The target is an AsnC/Lrp ligand-binding domain-containing transcription regulator from Candidatus Woykebacteria.

Target sequence: MVKAIVLIDCRVGKPTAVSSALRELMGHPKGNSSARVLAADSVTGPFDVIAAIESDTLDKIGQFVTDVIQNVDGVLRTETCLCLAA

Starting nanobody, numbered sequentially: QVQLAETGGGLVQPGGARTLSCAASESISSFVLMGWYRQAPGKPRELVAEIFRIGYINYGDSLKGRFTISRDNAANTVNLQMNNLAPEDTALYYCNAERRIDDISYDYWGQGTQVTVSS

This is the structural model for those sequences.
């Protein structure tokens, strides 16, 4: 499994709506062909929302960020940080 | 009580097309996820396609872009367009819906509709 942290900048007034939309994808273990959301939270600091995602391949992480996260209404830009093994 | 009703199954010739439809007893917007699964004799149930309420679509690995899932909010259905069908697509096709209530996920399943592709 590949895990990533996605740092998300949002339009003014949108962080709660963005984190709520991403949370709809949490807790969904039925398929193994796409990325899954482990957490999505509105935060303080230089970004507005932080999401944790996982998938079985790096390519699926990239596709999920591009096709899903970046298309959520209110998202301006994202930074994807791959988690390193312990 | 949530009820899911599949229609559109039946016999089809190789290379043919079919559209399956899943009608829900409640608004499809109340589910965070709806999808189609299939089970052929002697095989485990496998994901065919799923569509999330926010619009994300995920397809099963074995389907090679021949199937398309869509939502029809006016008809309150989730539809599966199947093209270029082959005998290996013969299976019982199930509609599935997921709802989240208080951080608990609830799954609902239809009874299934048989699709048979003649060999």
């Amino acid at each position: 499994m590949v895990k990533a942290i996605v740092l998300i900048d949002c339009r003014v007034g949108k962080p709660t709506a963005v984190s709520s939309a991403l949370r709809e994808l949490m807790g969904h273990p039925k398929g193994n062909s796409s990325a899954r959301v482990l957490a999505a939270d509105s935060v303080t600091g230089p970004f507005d929302v932080i999401a944790a995602i996982e998938s079985d391949t790096l390519d699926k992480i990239g596709q999920f960020v591009t096709d899903v996260i970046q298309n959520v209404d209110g998202v301006l830009r994202t930074e994807t940080c791959l988690c390193l093994a312990a | 009580q949530v009820q899911l009703a599949e229609t559109g199954g039946g016999l089809v010739q190789p290379g043919g097309a079919r559209t399956l439809s899943c009608a829900a007893s409640e608004s499809i917007s109340s589910f965070v996820l709806m999808g189609w699964y299939r089970q052929a004799p002697g095989k485990p149930r496998e994901l065919v396609a799923e569509i999330f309420r926010i619009g994300y679509i995920n397809y099963g690995d074995s389907l090679k872009g021949r199937f398309t899932i869509s939502r029809d909010n006016a008809a309150n259905t989730v539809n599966l367009q199947m093209n270029n069908l082959a005998p290996e697509d013969t299976a019982l096709y199930y509609c599935n819906a997921e709802r989240r209530i208080d951080d608990i996920s609830y799954d609902y399943w239809g009874q299934g509709t048989q699709v048979t592709v003649s060999s």

The structures and binding effects described here, however plausible, are computed predictions and not measurements.

The first trial makes the substitution Val32→Arg in the nanobody's CDR1. The starting design has no reliable pose on the target, so the valine has no assignable partners. The variant ranks lower and is set aside. It too lacks a dependable pose, leaving no structural account of why a long, charged side chain fares worse than a small hydrophobic one.

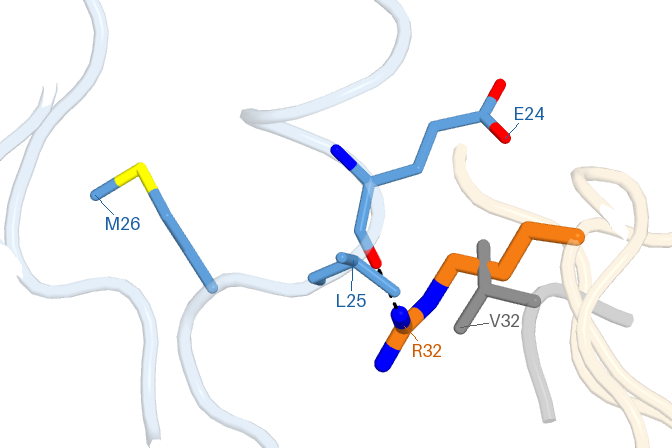
Val32→Arg near target Glu24, Leu25 and Met26, with the old side chain in gray, the new one in orange and target residues in blue. These views use one predicted model apiece and draw its polar contacts as dashes; some don't hold up in repeat predictions, and the text doesn't count them.

Glu50→Val removes a negative charge from CDR2, again at a position whose contacts cannot be assigned. The substitution is predicted to be deleterious. The pose remains uncertain, so the result only hints that the carboxylate is useful.

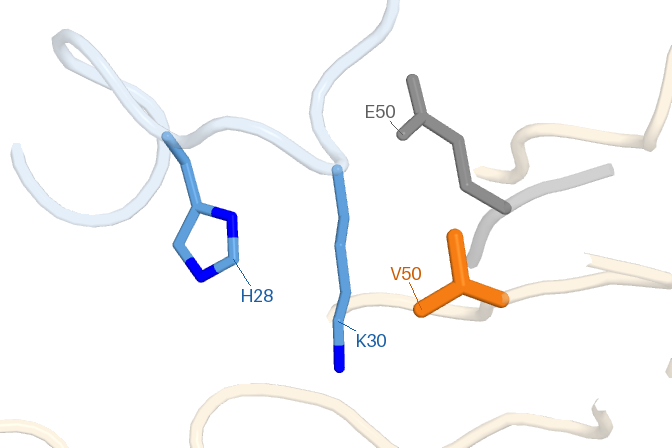
Glu50→Val with target His28 and Lys30.

Tyr59→Leu replaces an aromatic CDR2 residue, also without defined partners, with an aliphatic one. The change is predicted to be neutral. No trustworthy pose emerges, and the starting design remains the running best.

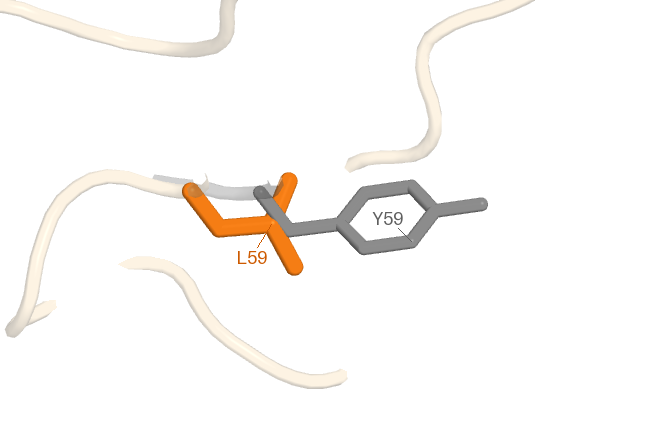
Tyr59→Leu, with no target residue near enough to be drawn.

Asn58→Ser shortens the neighboring polar side chain, whose contacts are likewise undefined. This substitution is expected to enhance affinity, and the variant becomes the running best. The nanobody now adopts a credible pose, with Ser58 just grazing Ser34 in a target loop. So light a contact hardly explains the gain, although the smaller residue may let CDR2 settle against that loop.

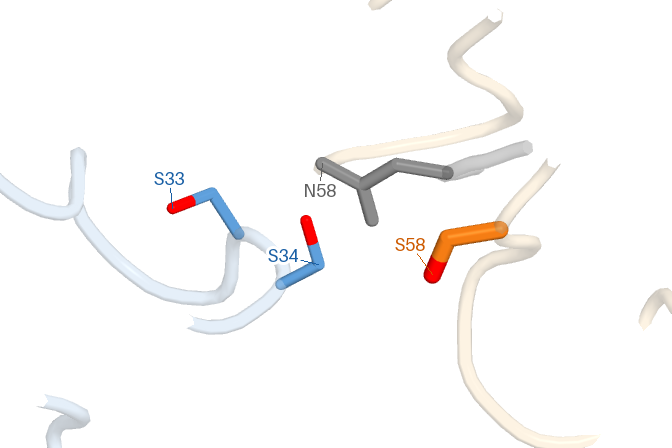
Asn58→Ser beside target Ser33 and Ser34.

The next trial combines Phe52→Val in CDR2 with Asn96→Glu in CDR3. Phe52 rests against target Leu25, in a helix, and Arg36, in a strand, while Asn96 hydrogen-bonds to Lys30 in the target loop. The variant ranks far lower. Its pose can no longer be defined. Valine may be too short to cover the surface that the ring did, and glutamate, though opposite in charge to lysine, may fit poorly. The two effects cannot be separated.

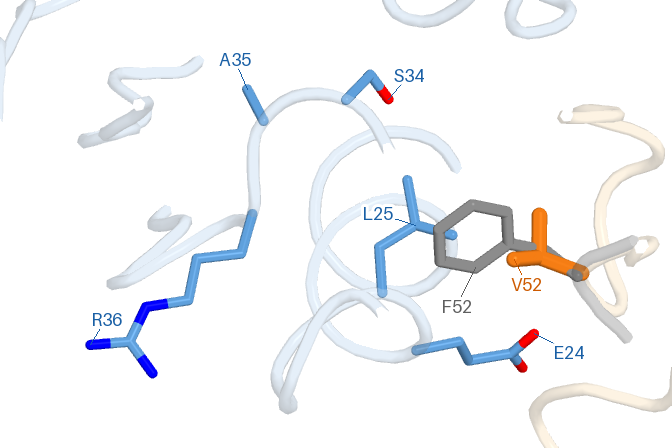
Phe52→Val with target Glu24, Leu25, Ser34, Ala35 and Arg36.

Arg100→Leu alters a CDR3 residue that lies against target Met26. The change is predicted to be beneficial and joins Ser58 in the running best. Leu100 keeps the Met26 contact and also touches target Glu24, while the nanobody's Asp103 comes to rest on Met26 as well. A compact hydrophobic side chain is probably a better partner for methionine than a long, charged one, particularly with target Arg23 nearby.

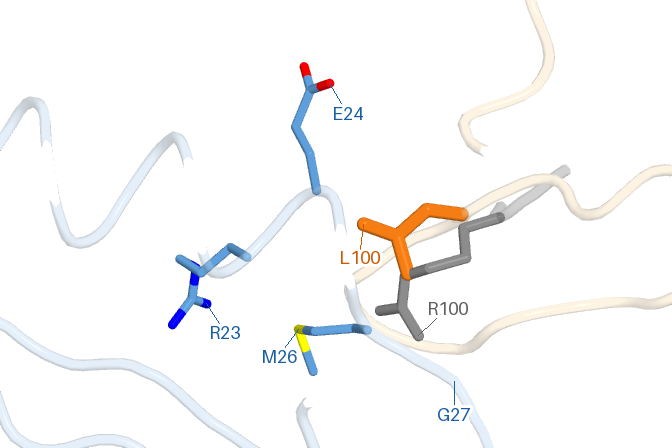
Arg100→Leu with target Arg23, Glu24, Met26 and Gly27.

Glu98→Asp and Ser105→Tyr are made together in CDR3. Glu98 forms salt bridges to both Lys30 and Arg36 of the target, and Ser105 brushes target Met26 and Gly27. The pair is expected to reduce affinity greatly. No reliable pose survives. Aspartate keeps the charge but is one methylene shorter and may not reach both partners, while tyrosine may crowd the target loop. Either or both could be responsible.

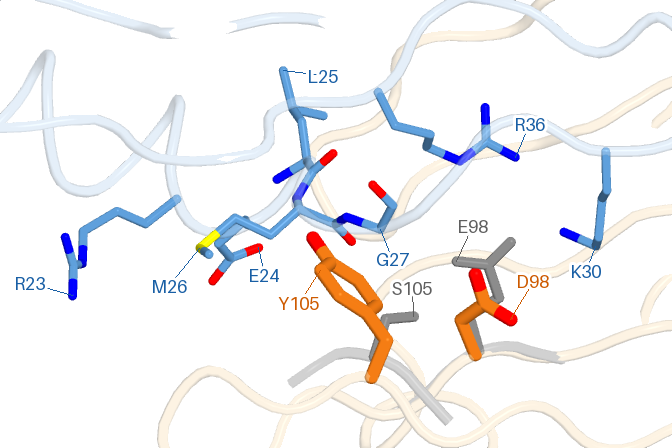
Ser105→Tyr and Glu98→Asp, overlaid on the earlier pose, with target Arg23 through Gly27, Lys30 and Arg36.

Leu33→Tyr enlarges a CDR1 residue that makes only glancing contact with target Lys30 and Arg36. This variant ranks much lower. It cannot be placed on the target with any certainty. A plausible inference is that the ring intrudes where these two basic side chains meet the nanobody's acidic residues.

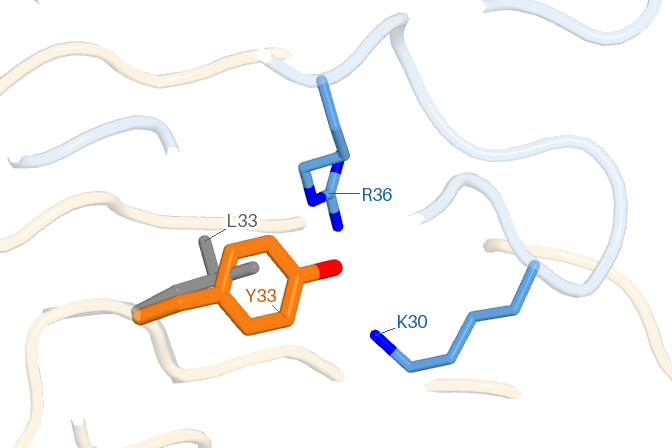
Leu33→Tyr, overlaid on the earlier pose, with target Lys30 and Arg36.

Glu50→Thr returns to a CDR2 position whose contacts are now defined. The glutamate hydrogen-bonds to both the backbone and the side chain of target Ser34 and forms a salt bridge with target Arg36. The substitution is predicted to be strongly deleterious. The pose becomes indeterminate. Threonine, like the valine tried earlier, is short, branched and uncharged, and probably cannot reproduce this polar network even with its hydroxyl.

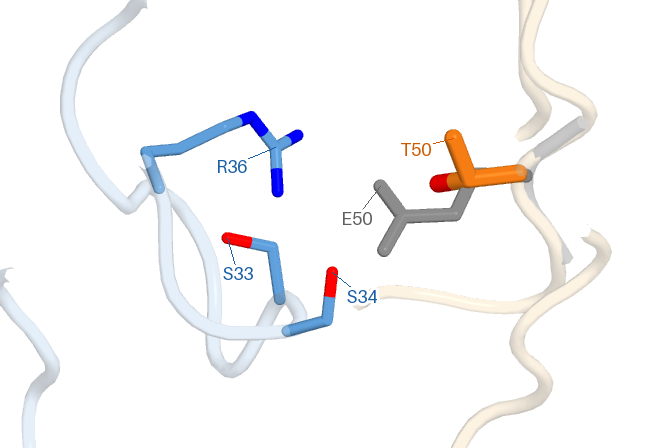
Glu50→Thr, overlaid on the earlier pose, with target Ser33, Ser34 and Arg36.

Ser58→Asp in CDR2 is paired with Asp107→Gly in CDR3. Ser58 lightly touches target Ser34, whereas Asp107 lies against target Lys30 and forms a salt bridge with it. A large reduction in affinity is expected. The variant has no dependable pose. Glycine removes the ion pair, and aspartate restores roughly the bulk of the original Asn58 while adding a charge, but this trial cannot apportion the loss.

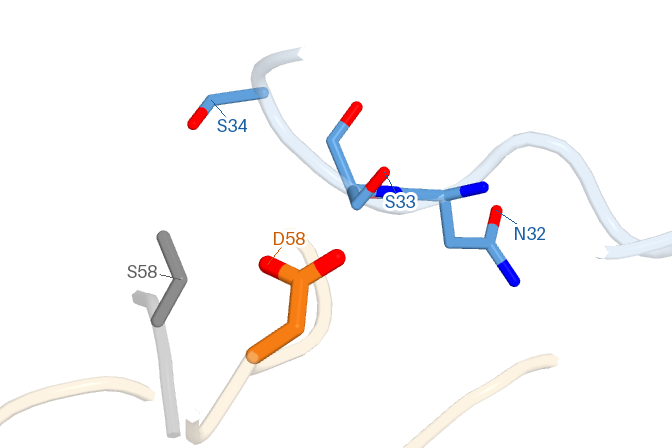
Ser58→Asp with target Asn32, Ser33 and Ser34.

Asp107→Asn, made alone, preserves the size of this partner of target Lys30 but removes its charge. The variant ranks far below the running best. Asn107 makes no persistent contact, and the nanobody shifts. Its Tyr56 gains a contact with target Phe64, but its Leu47 leaves target Ser33, and its Glu50 loses the bonds to the Ser34 backbone and to Arg36. Because the side chains are so similar in shape, the charge at position 107 appears to help anchor the whole pose.

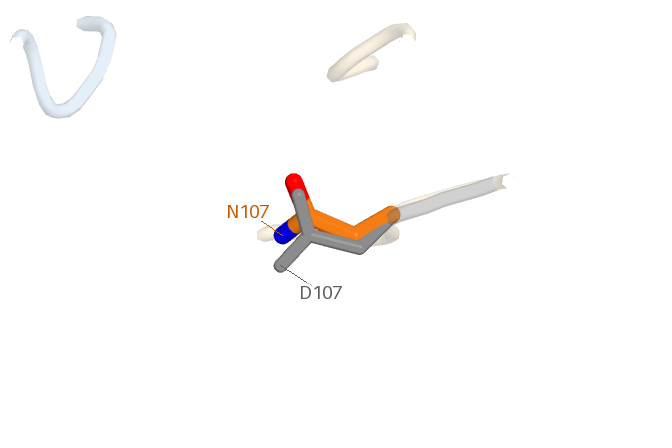
Asp107→Asn, with the earlier nanobody overlaid on the variant's pose and no target residue near enough to be drawn.

Leu33→Asp puts a carboxylate at the CDR1 position that skims target Lys30 and Arg36. The predicted effect is neutral, and the running best keeps its leucine. Asp33 forms a salt bridge with Arg36, nanobody Val32 meets target Glu24, and nanobody Leu47 gains a backbone hydrogen bond to target Asn32. However, the hydrogen bond from nanobody Asn96 to Lys30 disappears. Gains and losses may cancel, and Arg36 already has acidic partners. Unlike tyrosine, this smaller residue seems to fit.

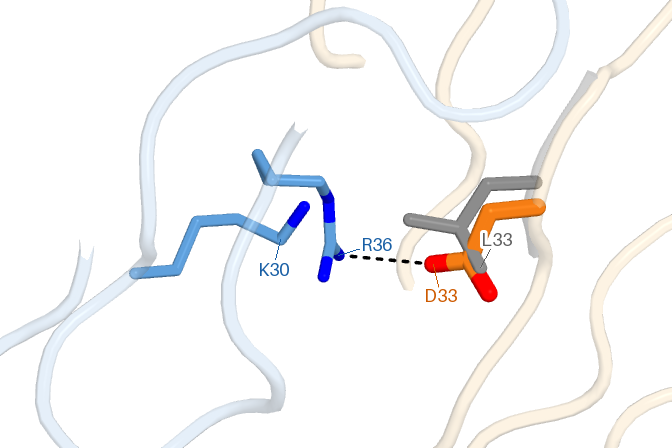
Leu33→Asp with target Lys30 and Arg36.

Ile54→Asn makes polar a CDR2 residue that sits against Glu24 and Leu25 of the target helix. It is expected to reduce affinity. Asn54 makes only faint contact with target Ala21, Glu24 and Leu25, and the neighboring nanobody Arg53 loses its salt bridge to Glu24. Isoleucine probably supplies nonpolar packing that also holds Arg53 in position.

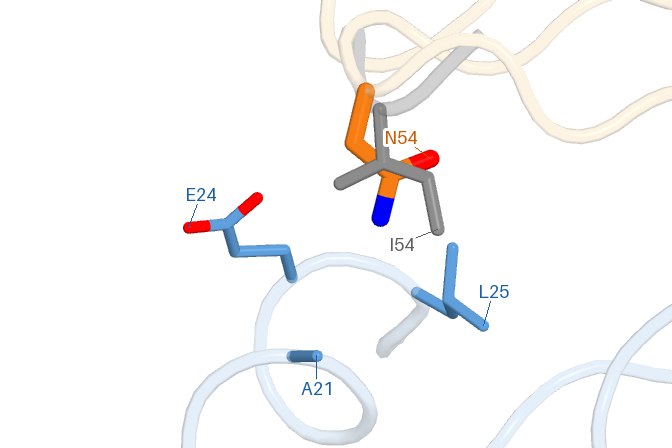
Ile54→Asn with target Ala21, Glu24 and Leu25.

Asp103→Val changes a CDR3 residue that forms a salt bridge with target Arg23 and leans on Met26. The variant ranks lower. Val103 retains the Met26 contact, and framework Tyr37 gains one with target Ser33, but the salt bridge is gone. Hydrophobic contact with the methionine apparently does not make up for the lost charge pair.

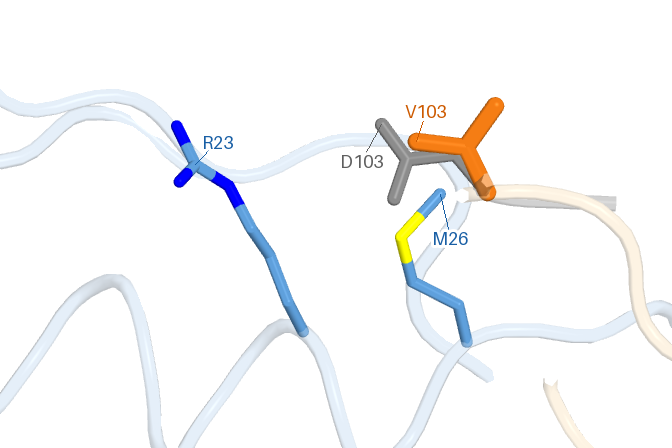
Asp103→Val with target Arg23 and Met26.

Ile54→Lys and Leu100→Glu introduce charges in CDR2 and CDR3. Both original residues touch target Glu24, with Ile54 also against Leu25 and Leu100 against Met26. The combination is predicted to be severely deleterious. No credible pose remains. Two hydrophobic contacts are compromised at once, and Glu100 may also be repelled by Glu24, although neither substitution is tested alone.

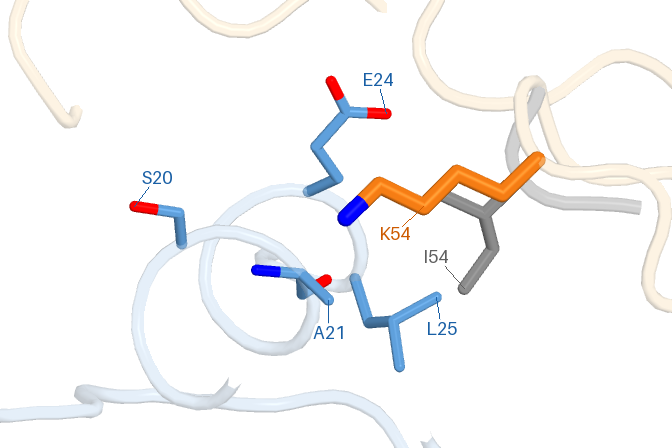
Ile54→Lys, overlaid on the earlier pose, with target Ser20, Ala21, Glu24 and Leu25.

Ile54→Arg is combined with Asp107→Ile, altering the CDR2 contact with target Glu24 and Leu25 and the CDR3 salt bridge to target Lys30. This design also ranks much lower. It binds in a different modelled pose, with Arg54 against target Ala21 and Leu25 and Ile107 making no lasting contact. Given the result with Asn107, losing that charge could be enough to explain the drop, so the effect of arginine remains uncertain.

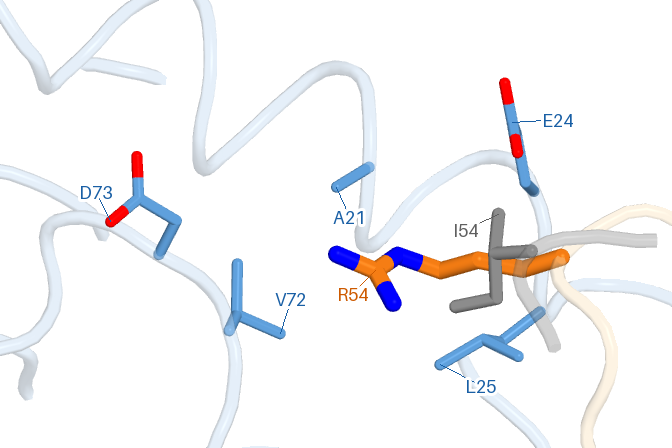
Ile54→Arg with target Ala21, Glu24, Leu25, Val72 and Asp73.

Phe31→Leu in CDR1 accompanies Ser105→Asn in CDR3. Phe31 has no consistent contact with the target, and Ser105 only brushes target Met26 and Gly27. Together they are expected to enhance affinity, and both enter the running best. Leu31 still makes no regular contact, but Asn105 hydrogen-bonds to the Met26 backbone and sits against Gly27. Nanobody Leu47 gains a backbone hydrogen bond to target Asn32, while Glu50 gives up its salt bridge to target Arg36. The amide's longer reach is an attractive explanation, but a contribution from Leu31 cannot be excluded.

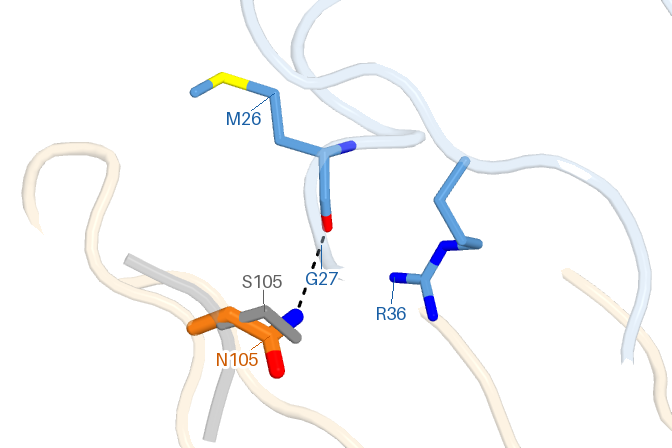
Ser105→Asn with target Met26, Gly27 and Arg36.

Leu33→Tyr is now tried in this new background, where the leucine still lightly touches target Lys30 and Arg36. Once more it is predicted to be strongly deleterious. This time a pose is retained, with Tyr33 grazing only Lys30. Nanobody Val32 and Asn96 gain packing against target Glu24 and Lys30, respectively, but Phe52 and Glu98 both lose their hold on Arg36. This supports the inference that a bulky ring disrupts the interactions around that arginine.

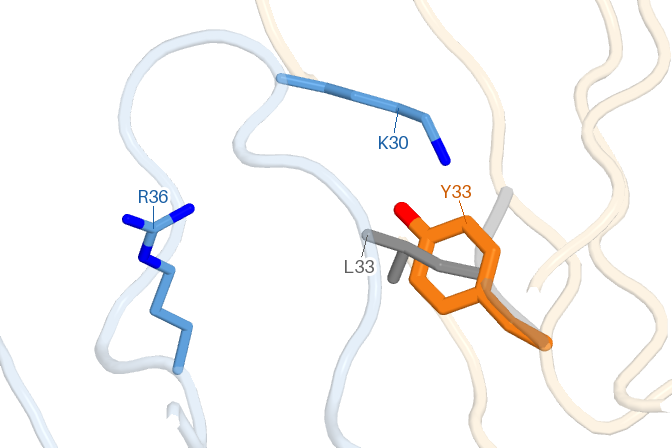
Leu33→Tyr with target Lys30 and Arg36.

The best design overall carries Phe31→Leu, Asn58→Ser, Arg100→Leu and Ser105→Asn. It ranks far higher than the starting nanobody, and its interface is predicted with moderate confidence.

Final sequence: QVQLAETGGGLVQPGGARTLSCAASESISSLVLMGWYRQAPGKPRELVAEIFRIGYISYGDSLKGRFTISRDNAANTVNLQMNNLAPEDTALYYCNAERLIDDINYDYWGQGTQVTVSS

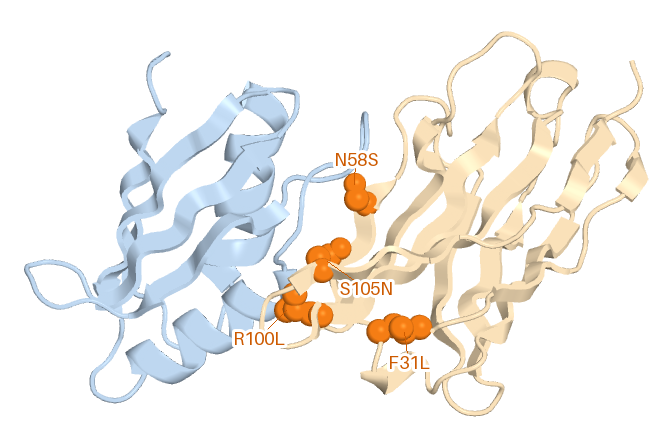
The final complex, with the target in pale blue, the nanobody in pale orange and the substituted side chains as orange spheres.

For this target, the predictions favor acidic side chains that can reach its basic residues. Nanobody Glu98 pairs with Lys30 and Arg36, Asp107 with Lys30, and Asp103 with Arg23. Lys30 is further held by a hydrogen bond from nanobody Asn96 and by packing from framework Tyr37 and Trp109. The target's Glu24 takes the opposite charge, from nanobody Arg53.

The predictions also favor hydrophobic residues over the target's Leu25 and Met26, supplied by nanobody Phe52, Ile54 and Leu100, with Tyr56 resting on target Val68. Along the target loop they favor hydrogen bonding, from nanobody Glu50 to Ser34, the Leu47 backbone to Asn32 and Asn105 to the Met26 backbone, with a small serine at nanobody position 58. They argue against removing the carboxylates at nanobody positions 50, 103 and 107, making position 54 polar, or placing a bulky aromatic ring at position 33.